The target is the transcriptional activator HlyU from a Candidatus Competibacteraceae bacterium, or possibly one domain of it. The binder is a 63-residue minibinder.

Target sequence: MAIGSLFKKFLGAGASTPPAAETVDYNGYQIQPQPKQQGGQFVTAGIIRKTIGEQLKEQTFIRADTHTSFDDACAHSVRKAQQIIDEQGDRLFEH

Starting binder sequence: SNPNEPPSPEELERIVRDFVRENGLPPALAEKWYKMLKGMNLPPVEFDLRGLARDWRRDHPGQ

In silico complex, binder last:
């Protein structure tokens, strides 16, 4: 499933600023890919959110992978977030 | 000393250096990760360091 490419389908008409990527739902979590531009590349990063007990919990993450394509960085950010969720579950918010 | 406040650049450098040393990781990673994390991250930085270390070890088996 090419999550980032679906978002670009609606926005491919010459926008001057890349739009924010839409959230991806995964196992009750919301993943917002948010690659950080650093020089000529995008660093894998994003935000994981979940409502627990009527409180919205958030955790940012950043990883070392870089990409020249915003779509590739978004796809990698989603995969890393899913990996974090799979490994830690709700404990990822315990900080 | 508040874990929910961003560390100063000097505190971040020490945190990253100590993490890399204490976890037996190659010393060169400390500068690389410090530069990447400086100015880009929100507390707690230890979450990101654990993730960076896990990914590095997956990519460098046997080290």

The site on HlyU centers on a strand, Gln59 to Ile62, and the loop that follows, Arg63 to Asp65. Nearby are other strand residues, including Lys36 and Val43, and helical residues, including Lys80, Glu87 and Leu92. All structures and binding effects described here come from computer prediction, not laboratory measurement.

Each trial makes replacements in the parent sequence, meaning the best binder so far.

## Trial 1: Positions 40, 54, 55 and 58

M40F replaces a binder loop methionine resting against the target's Lys36 and Ile62. R54E, D55N and R58F alter the binder's third helix, where both arginines form salt bridges with target Glu87, and Asp55 pairs with target Arg63 and Lys80.

Here's the takeaway: predicted binding deteriorates sharply. The variant cannot be placed reliably on the target. Removing these charge pairs and putting an acid near Glu87 probably hurts, though no single replacement can be blamed.

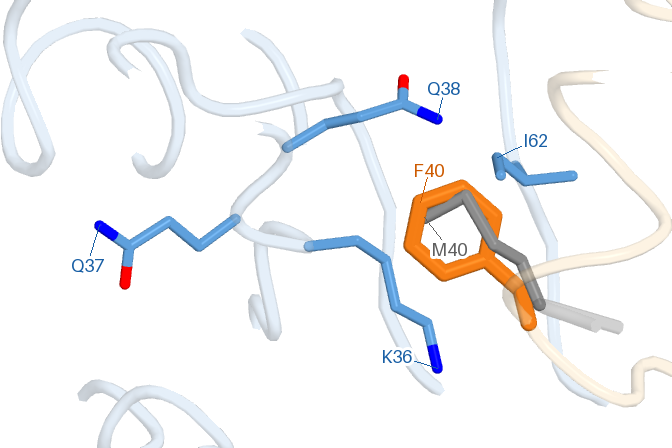
M40F near target Lys36, Gln38 and Ile62, with the old side chain gray, the new one orange and target residues blue. Dashes in these pictures mark polar contacts in a single prediction; the text follows the consensus of the predictions, so the two can differ.

## Trial 2: Positions 34, 38, 41 and 48

Y34F, K38Q and N41I change binder residues with little or no target contact. D48N replaces an aspartate that lies against target Ile62, hydrogen-bonds to its backbone and forms a salt bridge with Arg63.

In this variant, predicted recognition of the target is about equal to the parent's, so the parent stays. Asn48 hydrogen-bonds to the target backbone at Thr60 and Ile62, and to Arg63. An amide can both donate and accept hydrogen bonds, which may offset the lost charge pair.

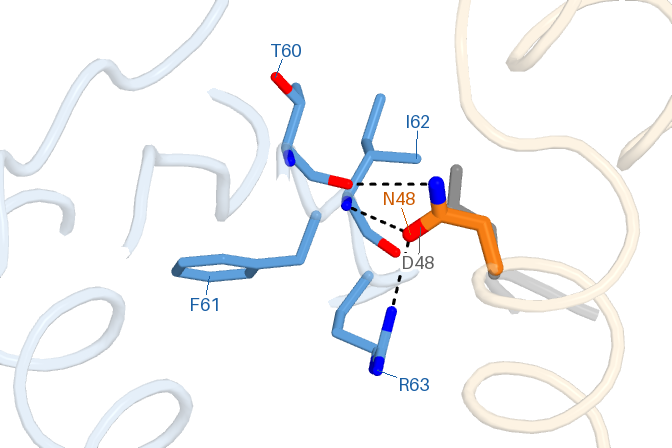
D48N beside target Thr60, Phe61, Ile62 and Arg63.

## Trial 3: Positions 37, 44, 55 and 58

L37F and P44D replace binder residues that graze target Ile62 and lean on His95, respectively. D55Y and R58E replace the partners of target Arg63, Lys80 and Glu87.

In silico, affinity falls far below the parent's, and no dependable binding arrangement emerges. As in trial 1, disrupted charge pairing is a plausible cause, but the added bulk could also matter.

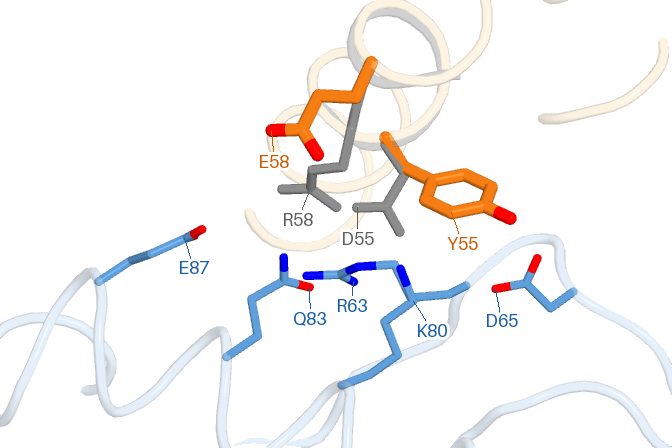
D55Y and R58E overlaid on the parent's pose, near target Arg63, Lys80 and Glu87.

## Trial 4: Position 43

P43K replaces a proline in the binder's third helix that makes no consistent contact with the target.

The takeaway for P43K: predicted binding improves greatly, and this becomes the parent sequence. Lys43 makes no consistent contact either, but the binder shifts. Its Met40 now meets target Val43, and Asp48 rests against Phe61 instead of Ile62, while binder Pro44 leaves His95. Removing a rigid proline may let the helix settle differently, although the contacts alone do not explain the gain.

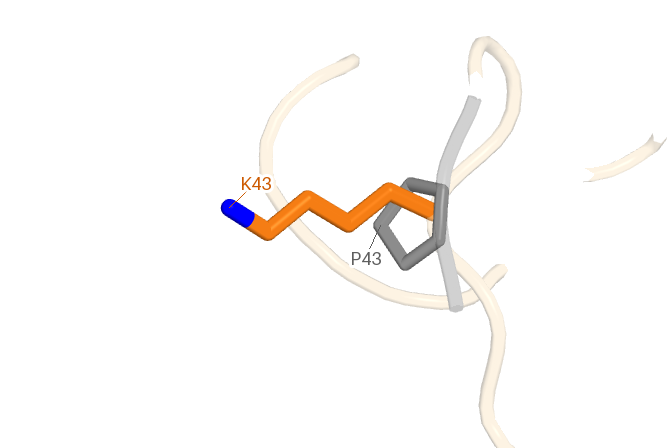
P43K, with the old binder overlaid on the new pose and no target residue near enough to draw.

## Trial 5: Position 54

R54F replaces a binder arginine that, in the shifted pose, only brushes target Glu87 and Gln88.

In the R54F variant, predicted recognition is poorer than in the parent sequence, which is kept. Phe54 does lie against Glu87, but a nonpolar ring is probably a worse neighbor for that acid than a positive side chain.

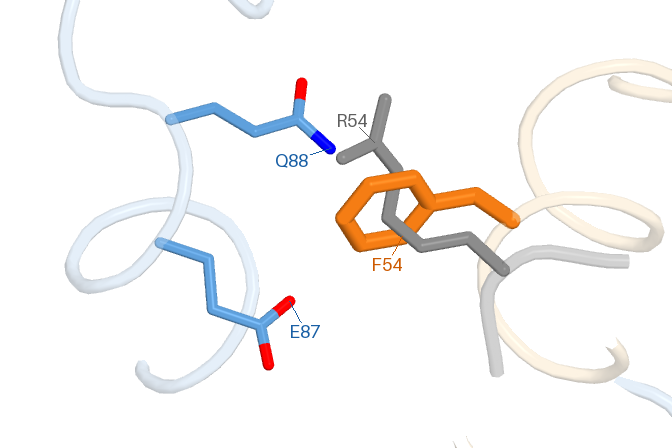
R54F beside target Glu87 and Gln88.

## Trial 6: Positions 31, 35, 44 and 48

E31L and P44Q change binder residues with no lasting target contact, and K35E changes one that skims target Gln38. D48N again replaces the aspartate engaging target Phe61, Arg63 and the Ile62 backbone.

Computed affinity rises far above the parent's, and all four replacements are carried forward. The pose shifts again. Asn48 makes the hydrogen bonds seen in trial 2, Gln44 approaches target Gln59 and Thr60, and binder Met36 settles against Ile62 and Arg63.

Asparagine seems well suited to the exposed backbone of this strand. Still, the earlier set containing D48N brought no gain, so the credit here belongs to the combination.

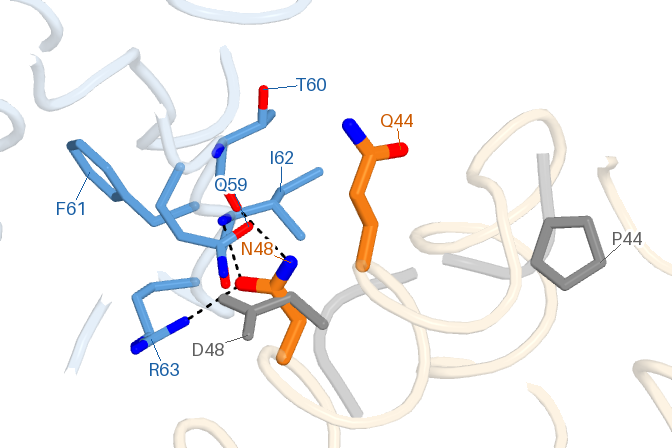
D48N and P44Q along target Gln59 to Arg63.

## Trial 7: Positions 32 and 36

K32E replaces a binder lysine in glancing contact with target Ala64. M36E replaces the methionine that covers target Ile62, Arg63 and Ala64 and makes a backbone hydrogen bond to target Lys36.

The takeaway for this pair: modelled binding deteriorates badly, and both are dropped. Glu32 still grazes Ala64. Glu36 keeps the backbone bond but abandons the methionine's patch for target Val43. A charged group probably suits that partly nonpolar patch poorly, though K32E may contribute.

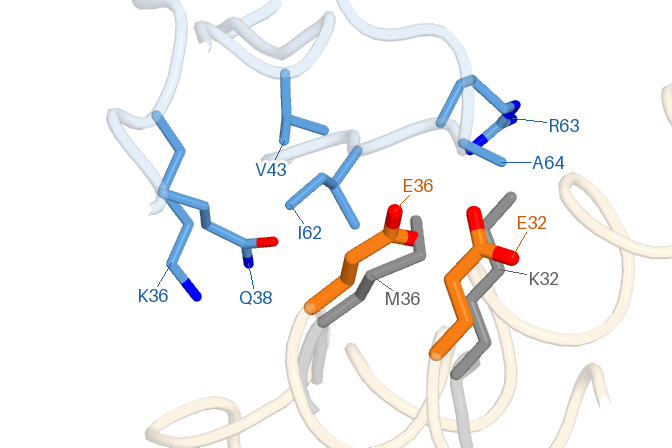
M36E and K32E near target Lys36, Val43, Ile62, Arg63 and Ala64.

## Trial 8: Positions 36, 43, 47 and 48

M36Q changes the same methionine, and K43R a binder lysine that stays clear of the target. F47G removes a ring nestled against target Gln59, Phe61 and Leu92, while N48D replaces the asparagine bonded to the strand.

Predicted recognition is far poorer than the parent's, with no trustworthy pose. Several central contacts are disturbed at once, and glycine also tends to destabilize helices, so the causes cannot be separated.

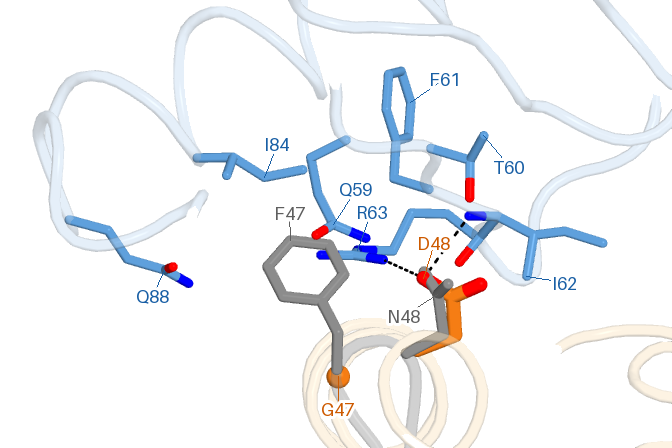
N48D and F47G near target Gln59 to Arg63, Ile84 and Gln88.

## Trial 9: Positions 37, 47, 48 and 58

L37V shortens a binder leucine that brushes target Ile62. F47Y and N48D alter the residues meeting target Phe61, and R58K replaces a salt-bridge partner of Glu87.

In silico, affinity declines steeply, and the parent stays. Lys58 preserves the salt bridge, but Val37 loses touch, Tyr47 trades Phe61 and Leu92 for His95, and Asp48 loses the asparagine's hydrogen bonds. Even these conservative replacements appear to loosen the fit along the strand.

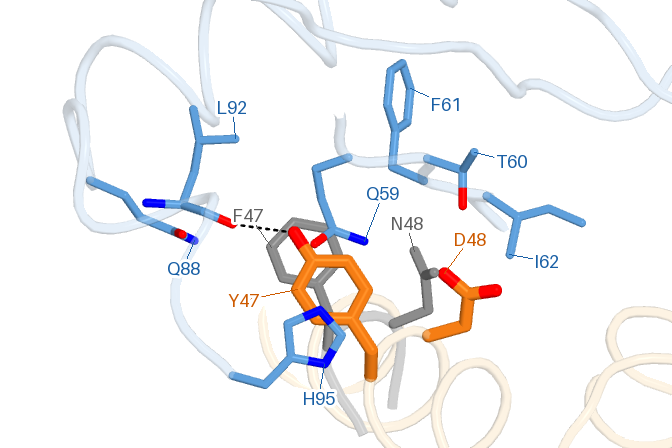
F47Y and N48D near target Gln59 to Ile62, Leu92 and His95.

## Trial 10: Positions 37 and 55

L37I changes the binder leucine at the edge of target Ile62. D55P replaces the aspartate bridging target Arg63 and Lys80.

The takeaway here: binding is predicted to deteriorate severely, so neither is kept. Ile37 behaves much like leucine, but Pro55 makes no lasting contact, and binder Met36 and Asn48 both lose hold of Arg63. Proline cannot donate a backbone hydrogen bond and may distort this helix.

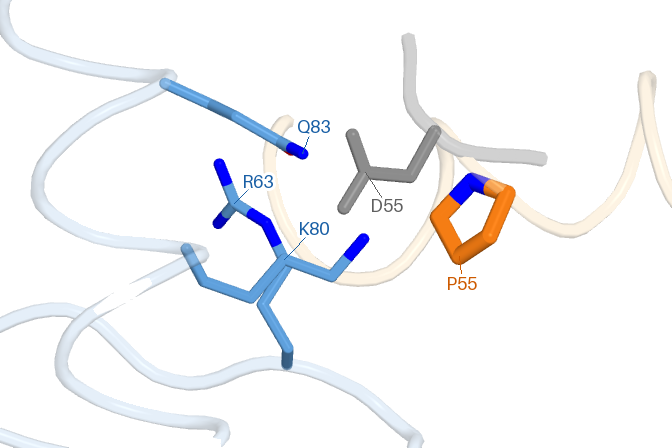
D55P near target Arg63, Lys80 and Gln83.

## Trial 11: Positions 43 and 48

K43V replaces the binder's noncontacting lysine. N48L replaces the asparagine hydrogen-bonded to target Thr60, Ile62 and Arg63.

In this variant, modelled recognition is much poorer, and the parent remains. Val43 of the binder just reaches target His95. Leu48 still sits against Phe61 and Ile62, but its side chain cannot hydrogen-bond. It probably covers polar backbone groups without satisfying them.

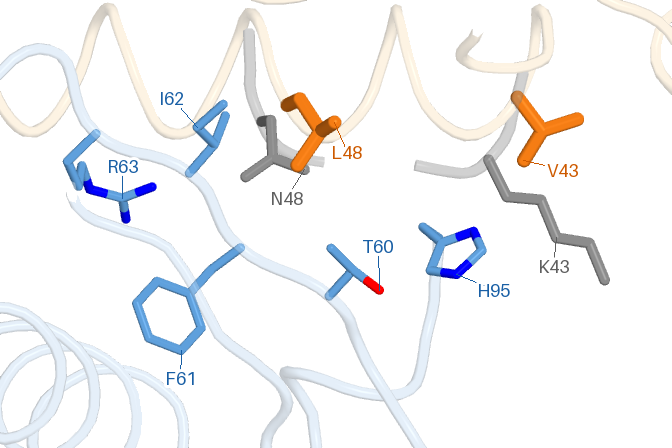
N48L and K43V near target Thr60 to Arg63 and His95.

## Trial 12: Position 55

D55Q removes the binder charge that pairs with target Arg63 and Lys80.

Computed affinity is on par with the parent's, and Asp55 is retained. Gln55 lies along Arg63 and hydrogen-bonds to target Asp65 and the Ala64 backbone. These bonds apparently compensate for the salt bridges, so a negative charge is not essential here.

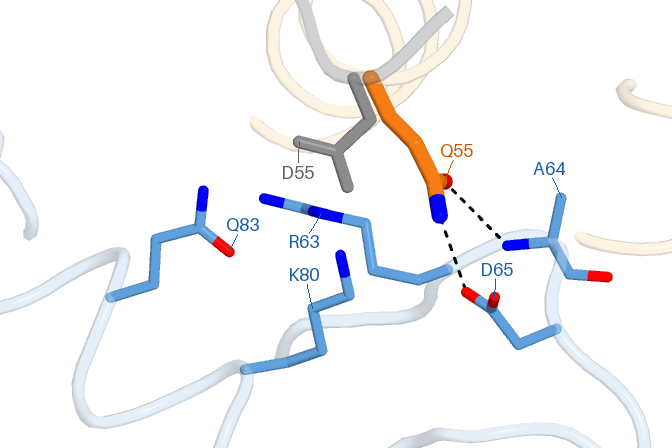
D55Q among target Arg63, Ala64, Asp65 and Lys80.

## Trial 13: Positions 16 and 43

V16A changes a valine in the binder's first helix, and K43I the lysine in its third. Neither old residue contacts the target consistently.

The takeaway for V16A with K43I: predicted binding improves, and both enter the parent sequence. Ile43 rests against target His95, and neighboring Gln44 now hydrogen-bonds to target Thr60. Better packing at this end of the helix is the likely reason. Ala16 stays out of the interface, though an indirect effect is possible.

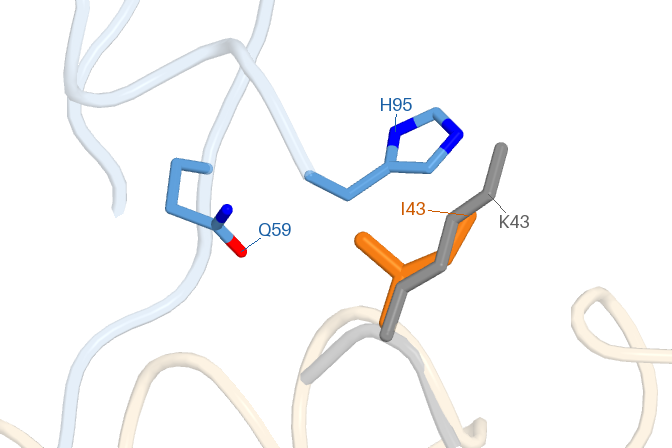
K43I near target Gln59 and His95.

## Trial 14: Position 51

G51D adds a side chain where the binder's glycine passes close to target Arg63.

In the G51D variant, predicted recognition is far poorer, so glycine stays. Asp51 gains a salt bridge with target Lys80, but binder Asn48 loses its hydrogen bond to Arg63 and Leu52 leaves Ala64. The new side chain probably crowds a close fit, costing more than its charge pair returns.

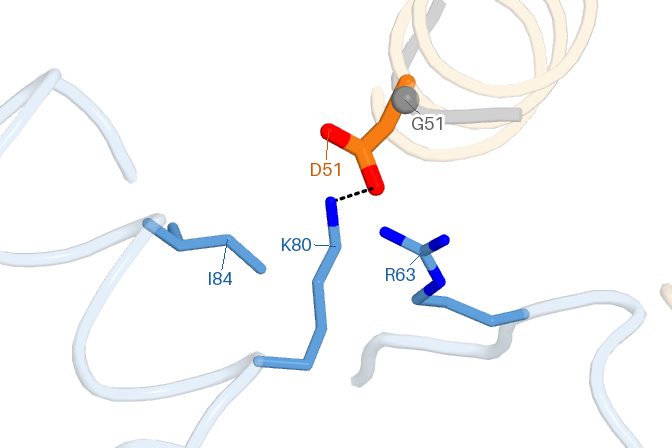
G51D among target Arg63, Lys80 and Ile84.

## Trial 15: Positions 43 and 48

I43Q replaces the binder isoleucine against target His95, and N48L again replaces the strand-bonding asparagine.

In silico, affinity drops well below the parent's, and both replacements are discarded. Gln43 loses His95, and Gln44 releases target Thr60. Leu48 lies along the strand without hydrogen-bonding. Together with trial 11, this suggests that nonpolar contact cannot substitute for the amide, though neither trial isolates N48L.

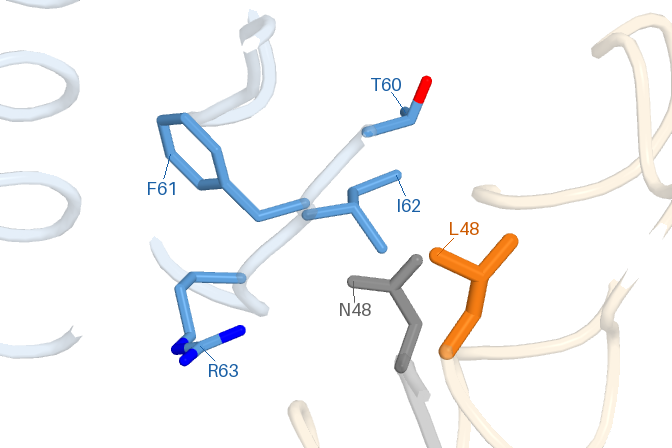
N48L beside target Thr60, Phe61, Ile62 and Arg63.

## Trial 16: Positions 36, 38, 44 and 48

M36F replaces the binder methionine spanning target Ile62 to Ala64, and K38T a lysine grazing target Lys36. Q44D and N48I replace the amides that hydrogen-bond to the target strand.

The takeaway for this set: modelled binding deteriorates markedly, and the parent stands. Phe36 meets target Val43 and Ile62 but misses Arg63 and Ala64, while Thr38 loses contact. Asp44 bonds to Gln59 instead of Thr60, and Ile48 touches only Ile62. The lost strand hydrogen bonds and a stiffer side chain at 36 may both contribute.

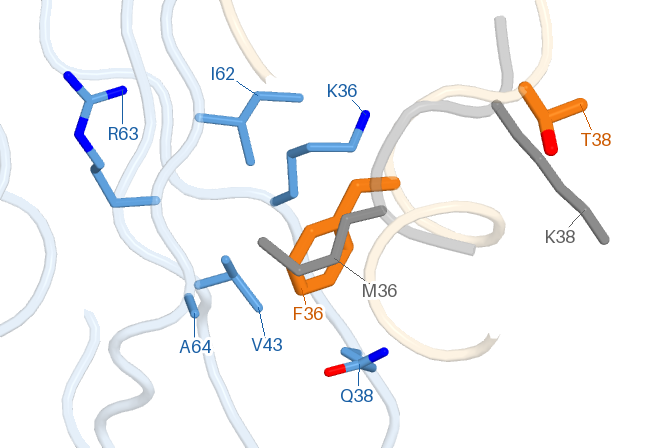
M36F and K38T near target Lys36, Gln38, Val43 and Ile62 to Ala64.

## Trial 17: Position 55

D55E lengthens the binder acid that pairs with target Arg63 and Lys80 and sits near the like-charged Asp65.

In the D55E variant, predicted recognition matches the parent's, which is retained. Glu55 keeps the salt bridges and remains near Asp65. The target's long, flexible basic side chains can probably accommodate either length.

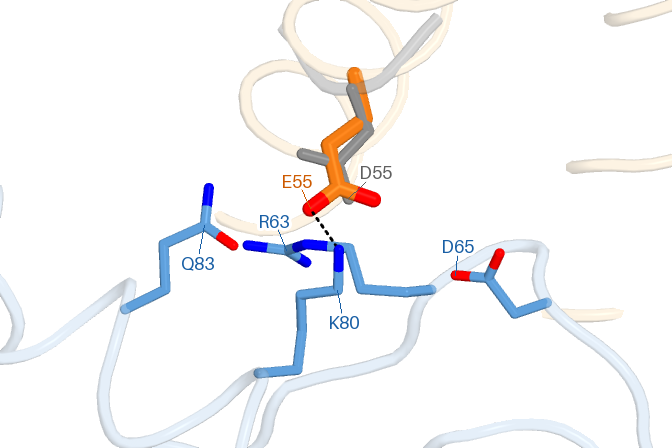
D55E among target Arg63, Asp65, Lys80 and Gln83.

## What the target wants

The best design is the one from trial 13, carrying V16A, E31L, K35E, P43I, P44Q and D48N. It is predicted to bind far better than the starting binder, with a confidently modelled interface.

Final binder sequence: SNPNEPPSPEELERIARDFVRENGLPPALALKWYEMLKGMNLIQVEFNLRGLARDWRRDHPGQ

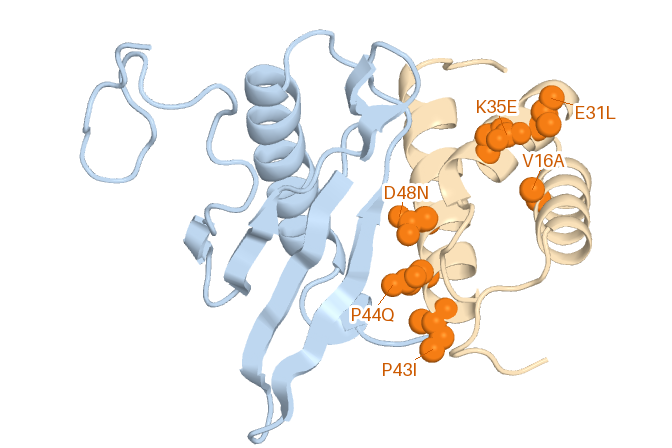
The final complex, with the target pale blue, the binder pale orange and side chains that differ from the start as orange spheres.

The predictions favor a binder that satisfies the target strand with amides: Asn48 for the Thr60 and Ile62 backbone and for Arg63, and Gln44 for Thr60. Around these they favor nonpolar packing, with binder Met36, Met40 and Leu52 over the stretch from target Ile62 to Ala64, Phe47 against Phe61 and Leu92, and Ile43 against His95. Many of these preferences are inferred from combined replacements.

At the charged edge, the predictions favor positive residues at binder positions 54 and 58, facing target Glu87. Position 55 accepts aspartate, glutamate or glutamine about equally.

They disfavor proline at binder positions 43 and 55, leucine or isoleucine at 48, an acid at 36 and phenylalanine at 54. Position 51 appears best left as glycine, since even a new salt bridge there does not make up for disturbing the neighboring contacts.